The target is FolD, a ketosteroid isomerase-like protein from Gammaproteobacteria. Its binding site combines a largely hydrophobic helical patch with neighbouring loops and strands that offer both nonpolar side chains and hydrogen-bonding groups.

Target sequence: MSALIDELKEYYKDFLMQETGSLGALYRENIIFCDPLHRIEGLPALKSYFATMNKGLTQCRFQFDDQSVIGEGSACLSWIMHYRHQSLKGGRSLQLRGCSLLRYTDKIHYHEDFYDMGAMVYEQVPLLGSCIGFIKSRMERN

The binder is a 75-residue miniprotein with two helices.

Starting sequence: HFPESPEEREARRQRQIRLLKRLIELSEEVIEIYEEFLEMQPPGSGIAKEIRESISFLKWLRRMFKERLAELEAE

Co-folded model of the target and the binder:
């Protein structure tokens, strides 16, 4: 297993405890980073994006599973993100499942995250049980 | 991983704008449902507290979606 991929996993294990100054050890200066809503080009922009993305989070930890695929110069890492938000003062933990496609040499030059942004809205489901039919019908209609 | 052409960039921008508009609409619908449900709960109850916290989080998400949408529309 690549030492770089192990270092990436360690960075994401406790995402909020990390300094964005250390991203240069993982990512190339000309990194392309994508998620469902963004395409971030360049390490300075990635550092700014991570600083902004962490606003409001009180915990963010990625759990990587054993079903990740790691090949020569590329990897697909499957994960569950466990997070807490300051708006949920009762300490409720939320989860978001996703995966990361990585392309790398000595550093990562492409990183794309895949996940369902709608799932973040849906994670309120325990309080929405009585309304689940309405929500489903609104999402299924054109 | 290749650089985007201007056409690819515009196509991606439009897809992200469409997605954000749908996420904002979804957030607004869920917030409205929760506000109605909150009105049915005893003030100060544990369930009312949980609903208010969920509304606060959903409003934060909606604000983040709106801010990103504005960035894309200004490009």
């Amino acid at each position: 297993m690549s030492a770089l991929i192990d270092e990436l996993k360690e960075y994401y294990k406790d995402f909020l405890m990390q300094e964005t100054g250390s991203l240069g050890a993982l990512y190339r200066e000309n990194i392309i980073f994508c998620d469902p809503l963004h395409r971030i080009e360049g390490l300075p922009a990635l550092k700014s994006y991570f600083a902004t993305m962490n606003k409001g989070l009180t915990q963010c930890r990625f759990q990587f599973d054993d079903q990740s695929v790691i090949g020569e110069g590329s990897a697909c890492l499957s994960w569950i993100m466990h997070y807490r938000h300051q708006s949920l003062k009762g300490g409720r933990s939320l989860q978001l499942r996703g995966c990361s496609l990585l392309r790398y040499t000595d550093k990562i030059h492409y990183h794309e995250d895949f996940y369902d942004m709608g799932a973040m809205v849906y994670e309120q489901v325990p309080l929405l049980g009585s309304c689940i039919g309405f929500i489903k019908s609104r999402m299924e209609r054109n | 991983h290749f650089p985007e052409s201007p056409e690819e960039r515009e196509a991606r921008r439009q897809r992200q704008i469409r997605l954000l508009k749908r996420l904002i609409e979804l957030s607004e619908e869920v917030i409205e449902i929760y506000e109605e449900f909150l009105e049915m709960q005893p003030p100060g109850s544990g369930i009312a507290k949980e609903i208010r916290e969920s509304i606060s989080f959903l409003k934060w998400l909606r604000r983040m979606f709106k801010e990103r949408l504005a960035e894309l529309e200004a490009e």

All structures and binding effects described here are computed predictions, not experimental observations. Every mutation is in the binder, and each mutant is compared with its parent, the best design up to that point.

## Mutant 1: Tyr34→Phe/Phe57→Gln

Predicted affinity following Tyr34→Phe/Phe57→Gln, with the starting design as reference, decreases sharply. Phe34 still packs against target Gln124 and Leu128, but lacks the hydroxyl that bonded to the Gln124 backbone. On helix 2, Phe57 lay against target His85, Ser87, Leu88 and Leu94. Glutamine keeps His85 and Leu94 and adds a hydrogen bond to Gln124, which apparently does not compensate. Either mutation could contribute to the loss, and neither is kept.

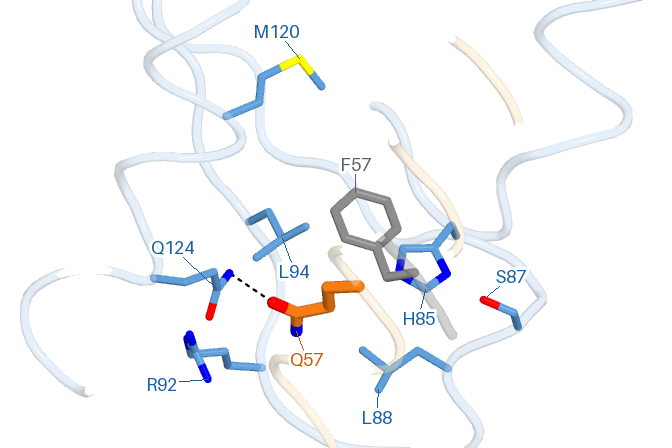
Phe57→Gln, with the old side chain gray, the new one orange, and target residues, including His85, Leu88, Leu94 and Gln124, blue. In every panel, a dashed line is a polar contact in that particular model; the text follows the consensus of the predictions, so the two can differ.

## Mutant 2: Gln16→Met/Arg22→Glu

Carrying Gln16→Met/Arg22→Glu, the binder is predicted to interact much more weakly than the parent. Gln16 rested on target Leu37, whereas methionine only grazes Pro36 and Met117. Position 22 has no stable contact in either form. The pose shifts, and binder Glu4 loses its salt bridge to target Arg39. The charge reversal might act indirectly, so the loss cannot be assigned to methionine alone.

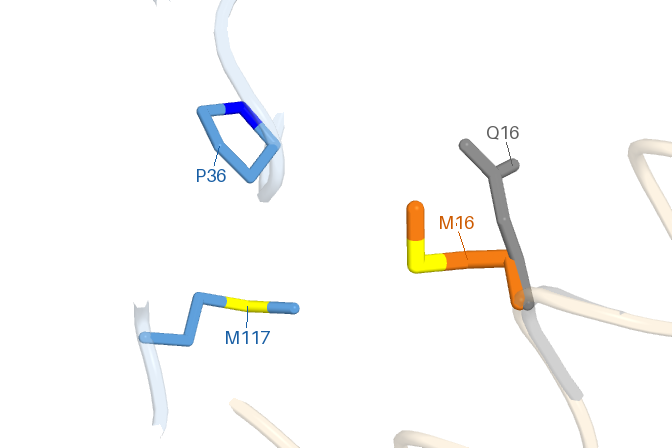
Gln16→Met near target Pro36 and Met117, with the old binder overlaid on the new pose.

## Mutant 3: Phe57→Gln

What Phe57→Gln alone does to predicted binding is weaken it. Glutamine reaches target His85, Leu88 and Gln124 but gives up Ser87 and Leu94. On the other helix, binder Val30 and Tyr34 lose their hold on target Val121 and Gln124, respectively. A broad, rigid ring probably fills this part of the site better than a flexible amide, and may help seat both helices.

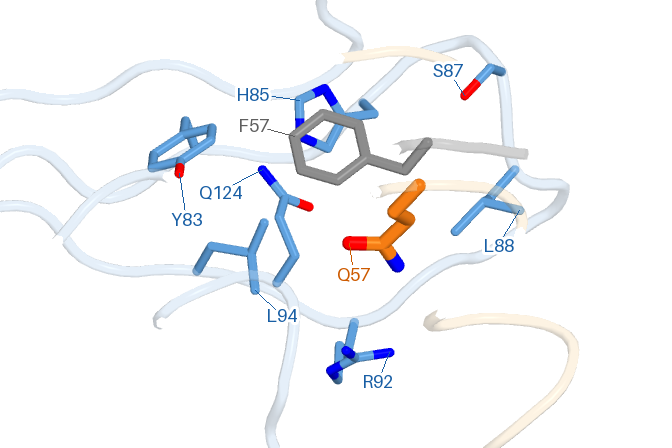
Phe57→Gln among target residues including His85, Ser87, Leu88, Leu94 and Gln124.

## Mutant 4: Gln16→Ile/Leu19→Val

Modelled affinity following Gln16→Ile/Leu19→Val is maintained at about the parent's level. Isoleucine takes over the packing against target Leu37, suggesting that this contact does not require an amide. The shorter Val19 loses target Pro36 and only brushes Leu37. The mutations may each be neutral or may offset one another, and the parent stays.

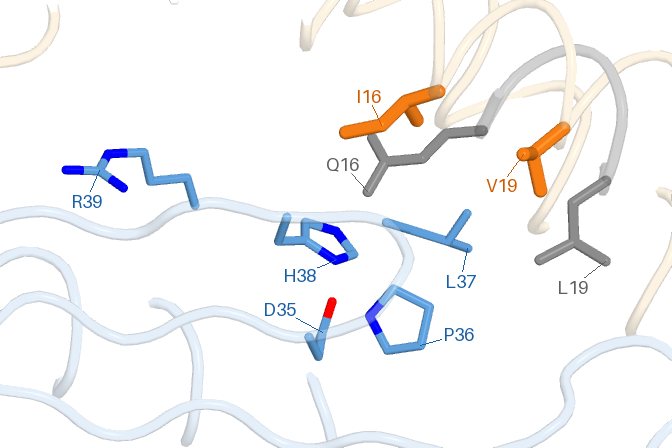
Gln16→Ile/Leu19→Val beside the target segment from Asp35 to Arg39.

## Mutant 5: Arg12→Ala/Leu26→Ala

With Arg12→Ala/Leu26→Ala, the computed interaction is far weaker than the parent's. Arg12 originally lay against target Arg39, despite their like charges, and Leu26 against target Val121. Alanine would be expected to shrink both contact surfaces. However, the mutant cannot be placed reliably on the target, so this explanation rests on the parent's structure alone.

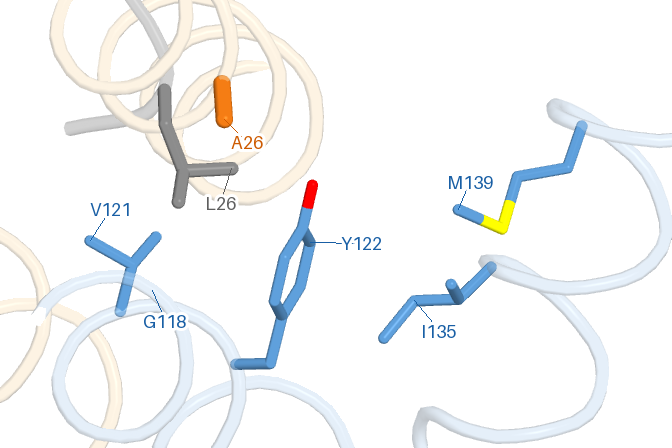
Leu26→Ala with target Gly118, Val121, Tyr122, Ile135 and Met139.

## Mutant 6: Arg68→Lys

The predicted effect of Arg68→Lys is to weaken binding. Arg68, near the end of helix 2, donates a hydrogen bond to the backbone of target Leu37 and lies against His38. Lysine keeps the positive charge but hardly reaches either residue, and a new bond from binder Gln16 to that backbone does not rescue it. Arginine's length and flat guanidinium group seem to matter beyond charge.

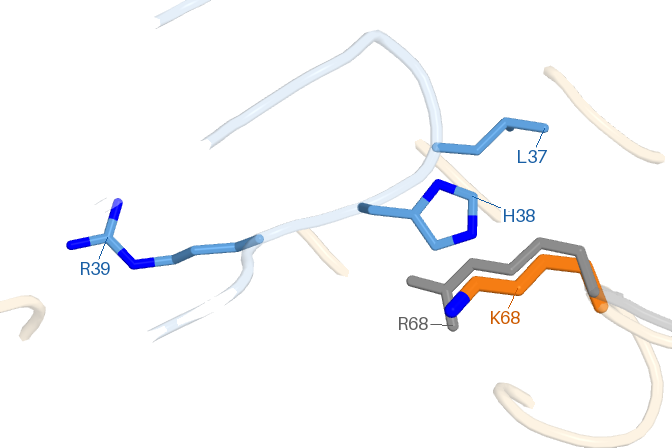
Arg68→Lys beside target Leu37, His38 and Arg39.

## Mutant 7: Arg68→Val

Relative to the parent, expected affinity following Arg68→Val falls steeply. No trustworthy pose emerges, so the new contacts are unknown. Valine is short and its side chain cannot donate a hydrogen bond. Together with lysine, it suggests that this position needs a long donor able to reach the backbone of target Leu37.

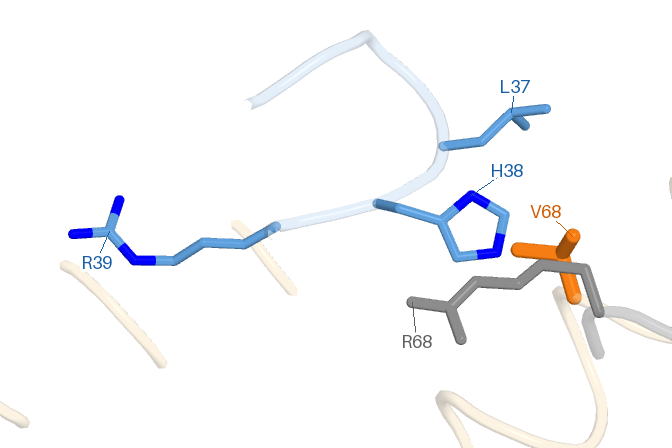
Arg68→Val with target Leu37, His38 and Arg39.

## Mutant 8: Arg12→Tyr/Trp60→His

Carrying Arg12→Tyr/Trp60→His, the binder forms a much weaker modelled interaction than the parent. Tyrosine removes the like-charge pairing with target Arg39, but also most of the packing there. His60 stays against target His85 and adds a hydrogen bond to it, while binder Glu53 loses its bond to the target Gly90 backbone. Relieving a repulsion and adding a bond need not help when other contacts loosen, though the two mutations' shares are unresolved.

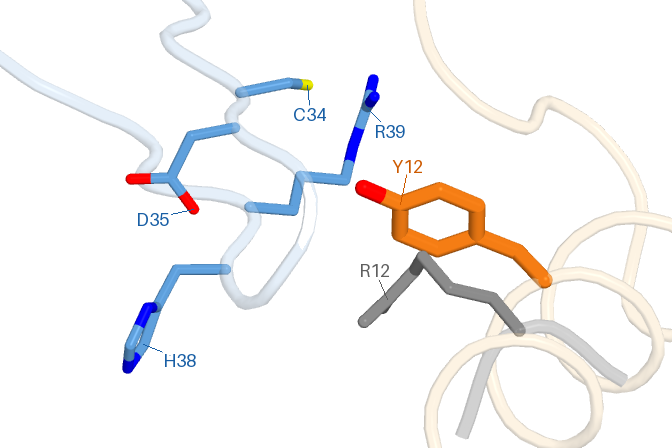
Arg12→Tyr near target Cys34, Asp35, His38 and Arg39.

## Mutant 9: His1→Ala

What His1→Ala does to computed binding is leave it essentially as is. Histidine only skimmed target Ile32 and His109, while alanine settles against Ile32 and Tyr110. A salt bridge also appears between binder Glu32 and target Arg138. These added contacts bring no clear benefit, and the starting design remains the parent.

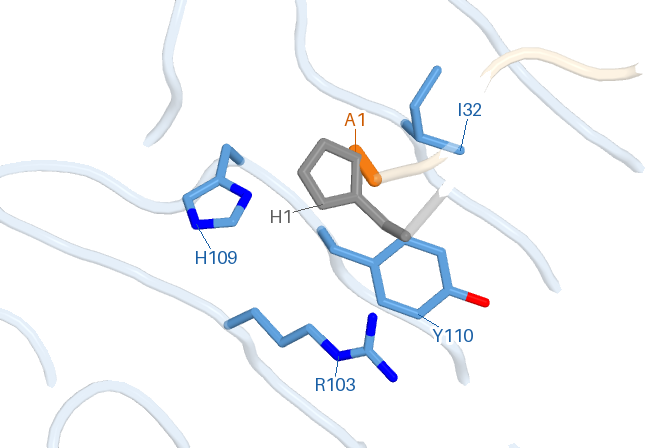
His1→Ala near target Ile32, Arg103, His109 and Tyr110.

## Mutant 10: Met40→Glu

Predicted affinity following Met40→Glu increases over that of the parent. Neither side chain at this helix 1 position makes a lasting contact with the target, so the contacts do not explain the gain. Glutamate may suit a solvent-facing position better than methionine, but that is conjecture. This mutant becomes the parent.

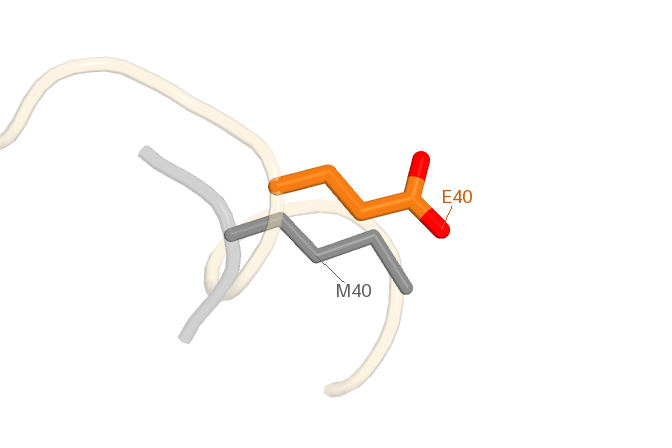
Met40→Glu, with no target residue close enough to be drawn.

## Mutant 11: Leu20→Met/Ser56→Tyr

With Leu20→Met/Ser56→Tyr, the interaction is predicted to be far weaker than the new parent's. Locally, little looks amiss: Met20 still meets target Leu37, and Tyr56 packs against Ser87, which serine scarcely reached. Elsewhere, binder Gln16 and Leu19 both lose target Leu37, and Glu53 loses its bond to the target Lys89 backbone. One or both new side chains may push their neighbours out of position.

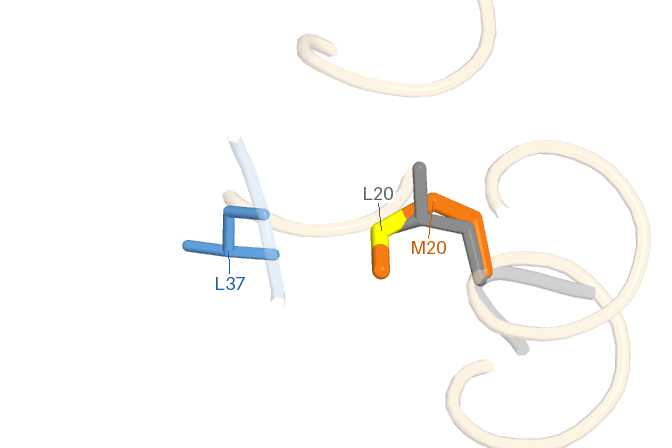
Leu20→Met beside target Leu37.

## Mutant 12: Glu29→Arg

Glu29→Arg leaves predicted binding about where it was. Glutamate had no persistent partner on the target, and the longer arginine makes only glancing contact with target Met139 and Asn142. Tolerance of a full charge reversal suggests that position 29 lies outside the working interface. The mutation is not retained.

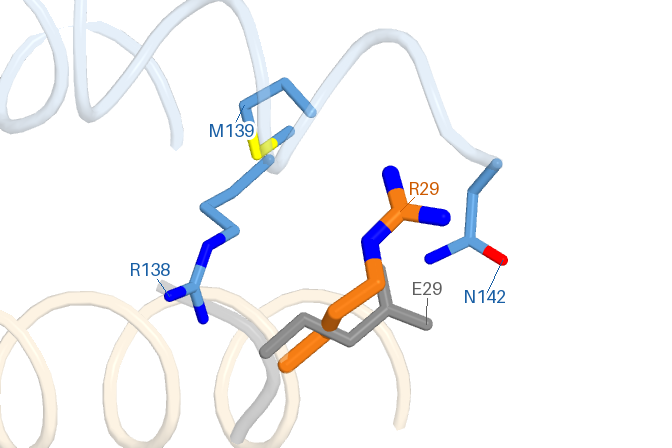
Glu29→Arg near target Arg138, Met139 and Asn142.

## Mutant 13: His1→Asn/Phe37→Met

Computed affinity following His1→Asn/Phe37→Met is roughly maintained. Asn1 gives up a faint contact with target His109, while Met37 picks up an equally faint one with Leu128. Neither original residue is firmly engaged in this parent, which probably explains the indifference. The parent is unchanged.

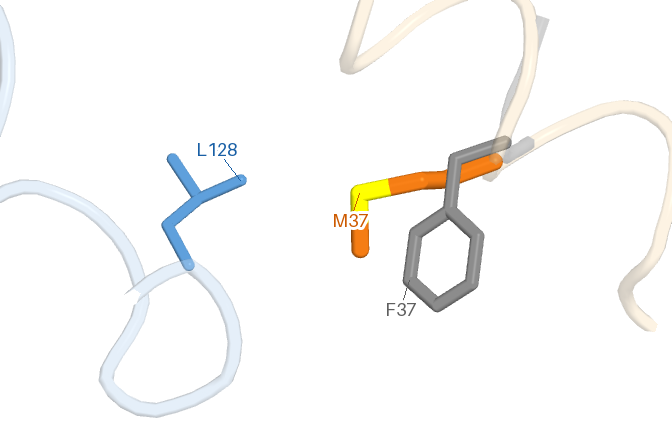
Phe37→Met near target Leu128.

## Mutant 14: His1→Ser/Tyr34→Asn

Carrying His1→Ser/Tyr34→Asn, the binder forms a stronger predicted interaction than the parent. Ser1 hydrogen-bonds to both the backbone and side chain of target His109. Tyr34, which in this parent only packs against target Leu128, gives way to an asparagine that bonds to the Gln124 backbone and touches Pro126.

Binder Val30 also gains target Gln124 and Val125, and binder Phe37 gains Pro126. A shorter donor plausibly lets helix 1 lie closer, although neither mutation is tested alone. Both are carried forward.

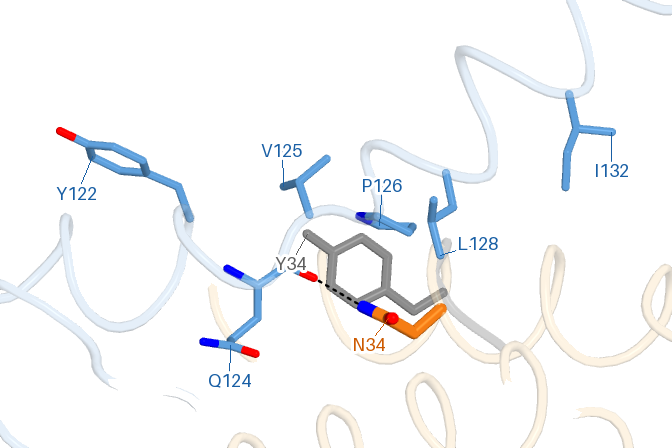
Tyr34→Asn with target residues including Gln124, Val125, Pro126 and Leu128.

## Mutant 15: Leu23→Met/Phe57→Ile

What Leu23→Met/Phe57→Ile does to modelled binding is weaken it. Met23 extends its contacts from target Met117 to Gly118 and Val121. Ile57 keeps target Leu88, Leu94 and Gln124 but loses His85, and binder Glu53 loosens its grip on target Lys89 and Gly90. As with glutamine, the result fits a preference for an aromatic ring at position 57, though Met23 may share responsibility.

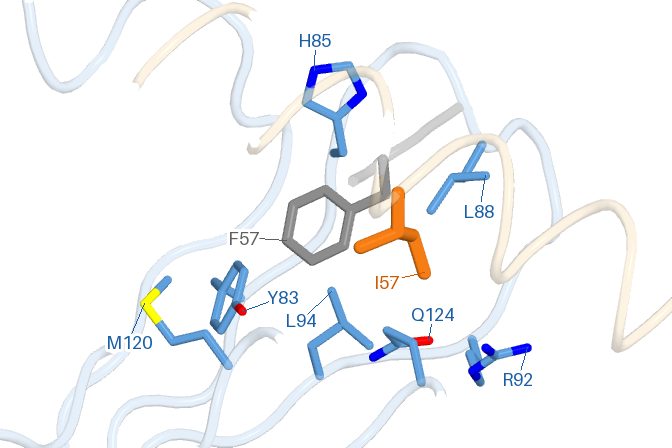
Phe57→Ile among target residues including His85, Leu88, Leu94 and Gln124.

## Mutant 16: Glu28→Asp

Expected affinity following Glu28→Asp stays close to the parent's. The side chain shortens by one methylene, keeps its charge and still has no steady partner on the target. Binder Leu61 loses contact with target Val121 at no evident cost. The parent keeps Glu28.

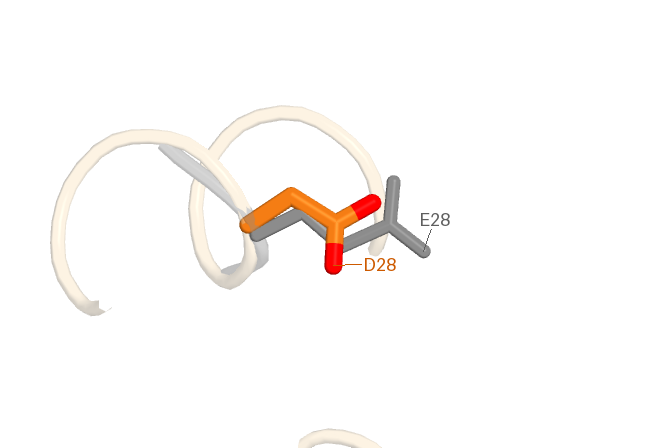
Glu28→Asp, with no target residue near enough to show.

## Mutant 17: Leu20→Ala/Ser54→Thr

With Leu20→Ala/Ser54→Thr, the computed interaction is stronger than the parent's. Thr54 preserves the hydrogen bond to target Arg92 and, with its extra methyl group, packs against Gln124 where serine made a hydrogen bond. Ala20 largely withdraws from target Leu37, but binder Leu23 and Arg68 now pack there, and binder Leu26 reaches target Tyr122. The smaller residue may make room for its neighbours, but the gain belongs to the pair, and both are kept.

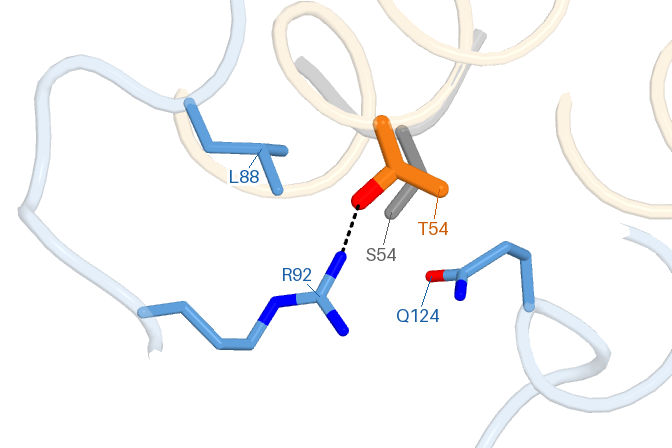
Ser54→Thr with target Leu88, Arg92 and Gln124.

## The resulting design and the target's preferences

The best design overall is mutant 17, which carries His1→Ser/Leu20→Ala/Tyr34→Asn/Met40→Glu/Ser54→Thr. It is predicted to bind far better than the starting design, and its interface is modelled with confidence.

Final sequence: SFPESPEEREARRQRQIRLAKRLIELSEEVIEINEEFLEEQPPGSGIAKEIRETISFLKWLRRMFKERLAELEAE

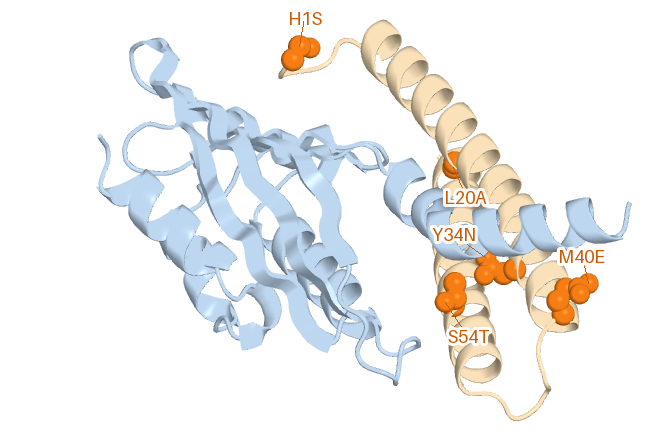
The final complex, with the target pale blue, the binder pale orange and side chains that differ from the start as orange spheres.

The predictions favor a hydrophobic face in which binder Leu19, Leu23, Leu26, Val30, Leu58, Leu61 and Phe65 cover target Leu37, Met117, Met120 and Val121. Beside it, they favor aromatic Phe57 against target His85, Leu88 and Leu94, with binder Trp60 also meeting His85.

Around this core, the preferred polar residues reach the target's backbone: binder Arg68 bonds to Leu37, Glu53 to Lys89 and Gly90, and Asn34 to Gln124. Binder Thr54 bonds to target Arg92, and binder Glu4 forms a salt bridge with Arg39. Small residues at positions 1 and 20 are favored only as parts of pairs, and Ser1 ends up bonding to target Arg39 instead of His109, so its role is uncertain. Glu40 is favored without a direct contact.

The clearest changes to avoid are replacing the Phe57 ring with an amide and shortening Arg68, even to lysine. Paired mutations also caution against trimming Arg12 and Leu26 together, or combining methionine at 20 with a bulky residue at 56. Across the site, the predictions favor side chains that let neighbouring contacts hold over those that add one contact while others slip.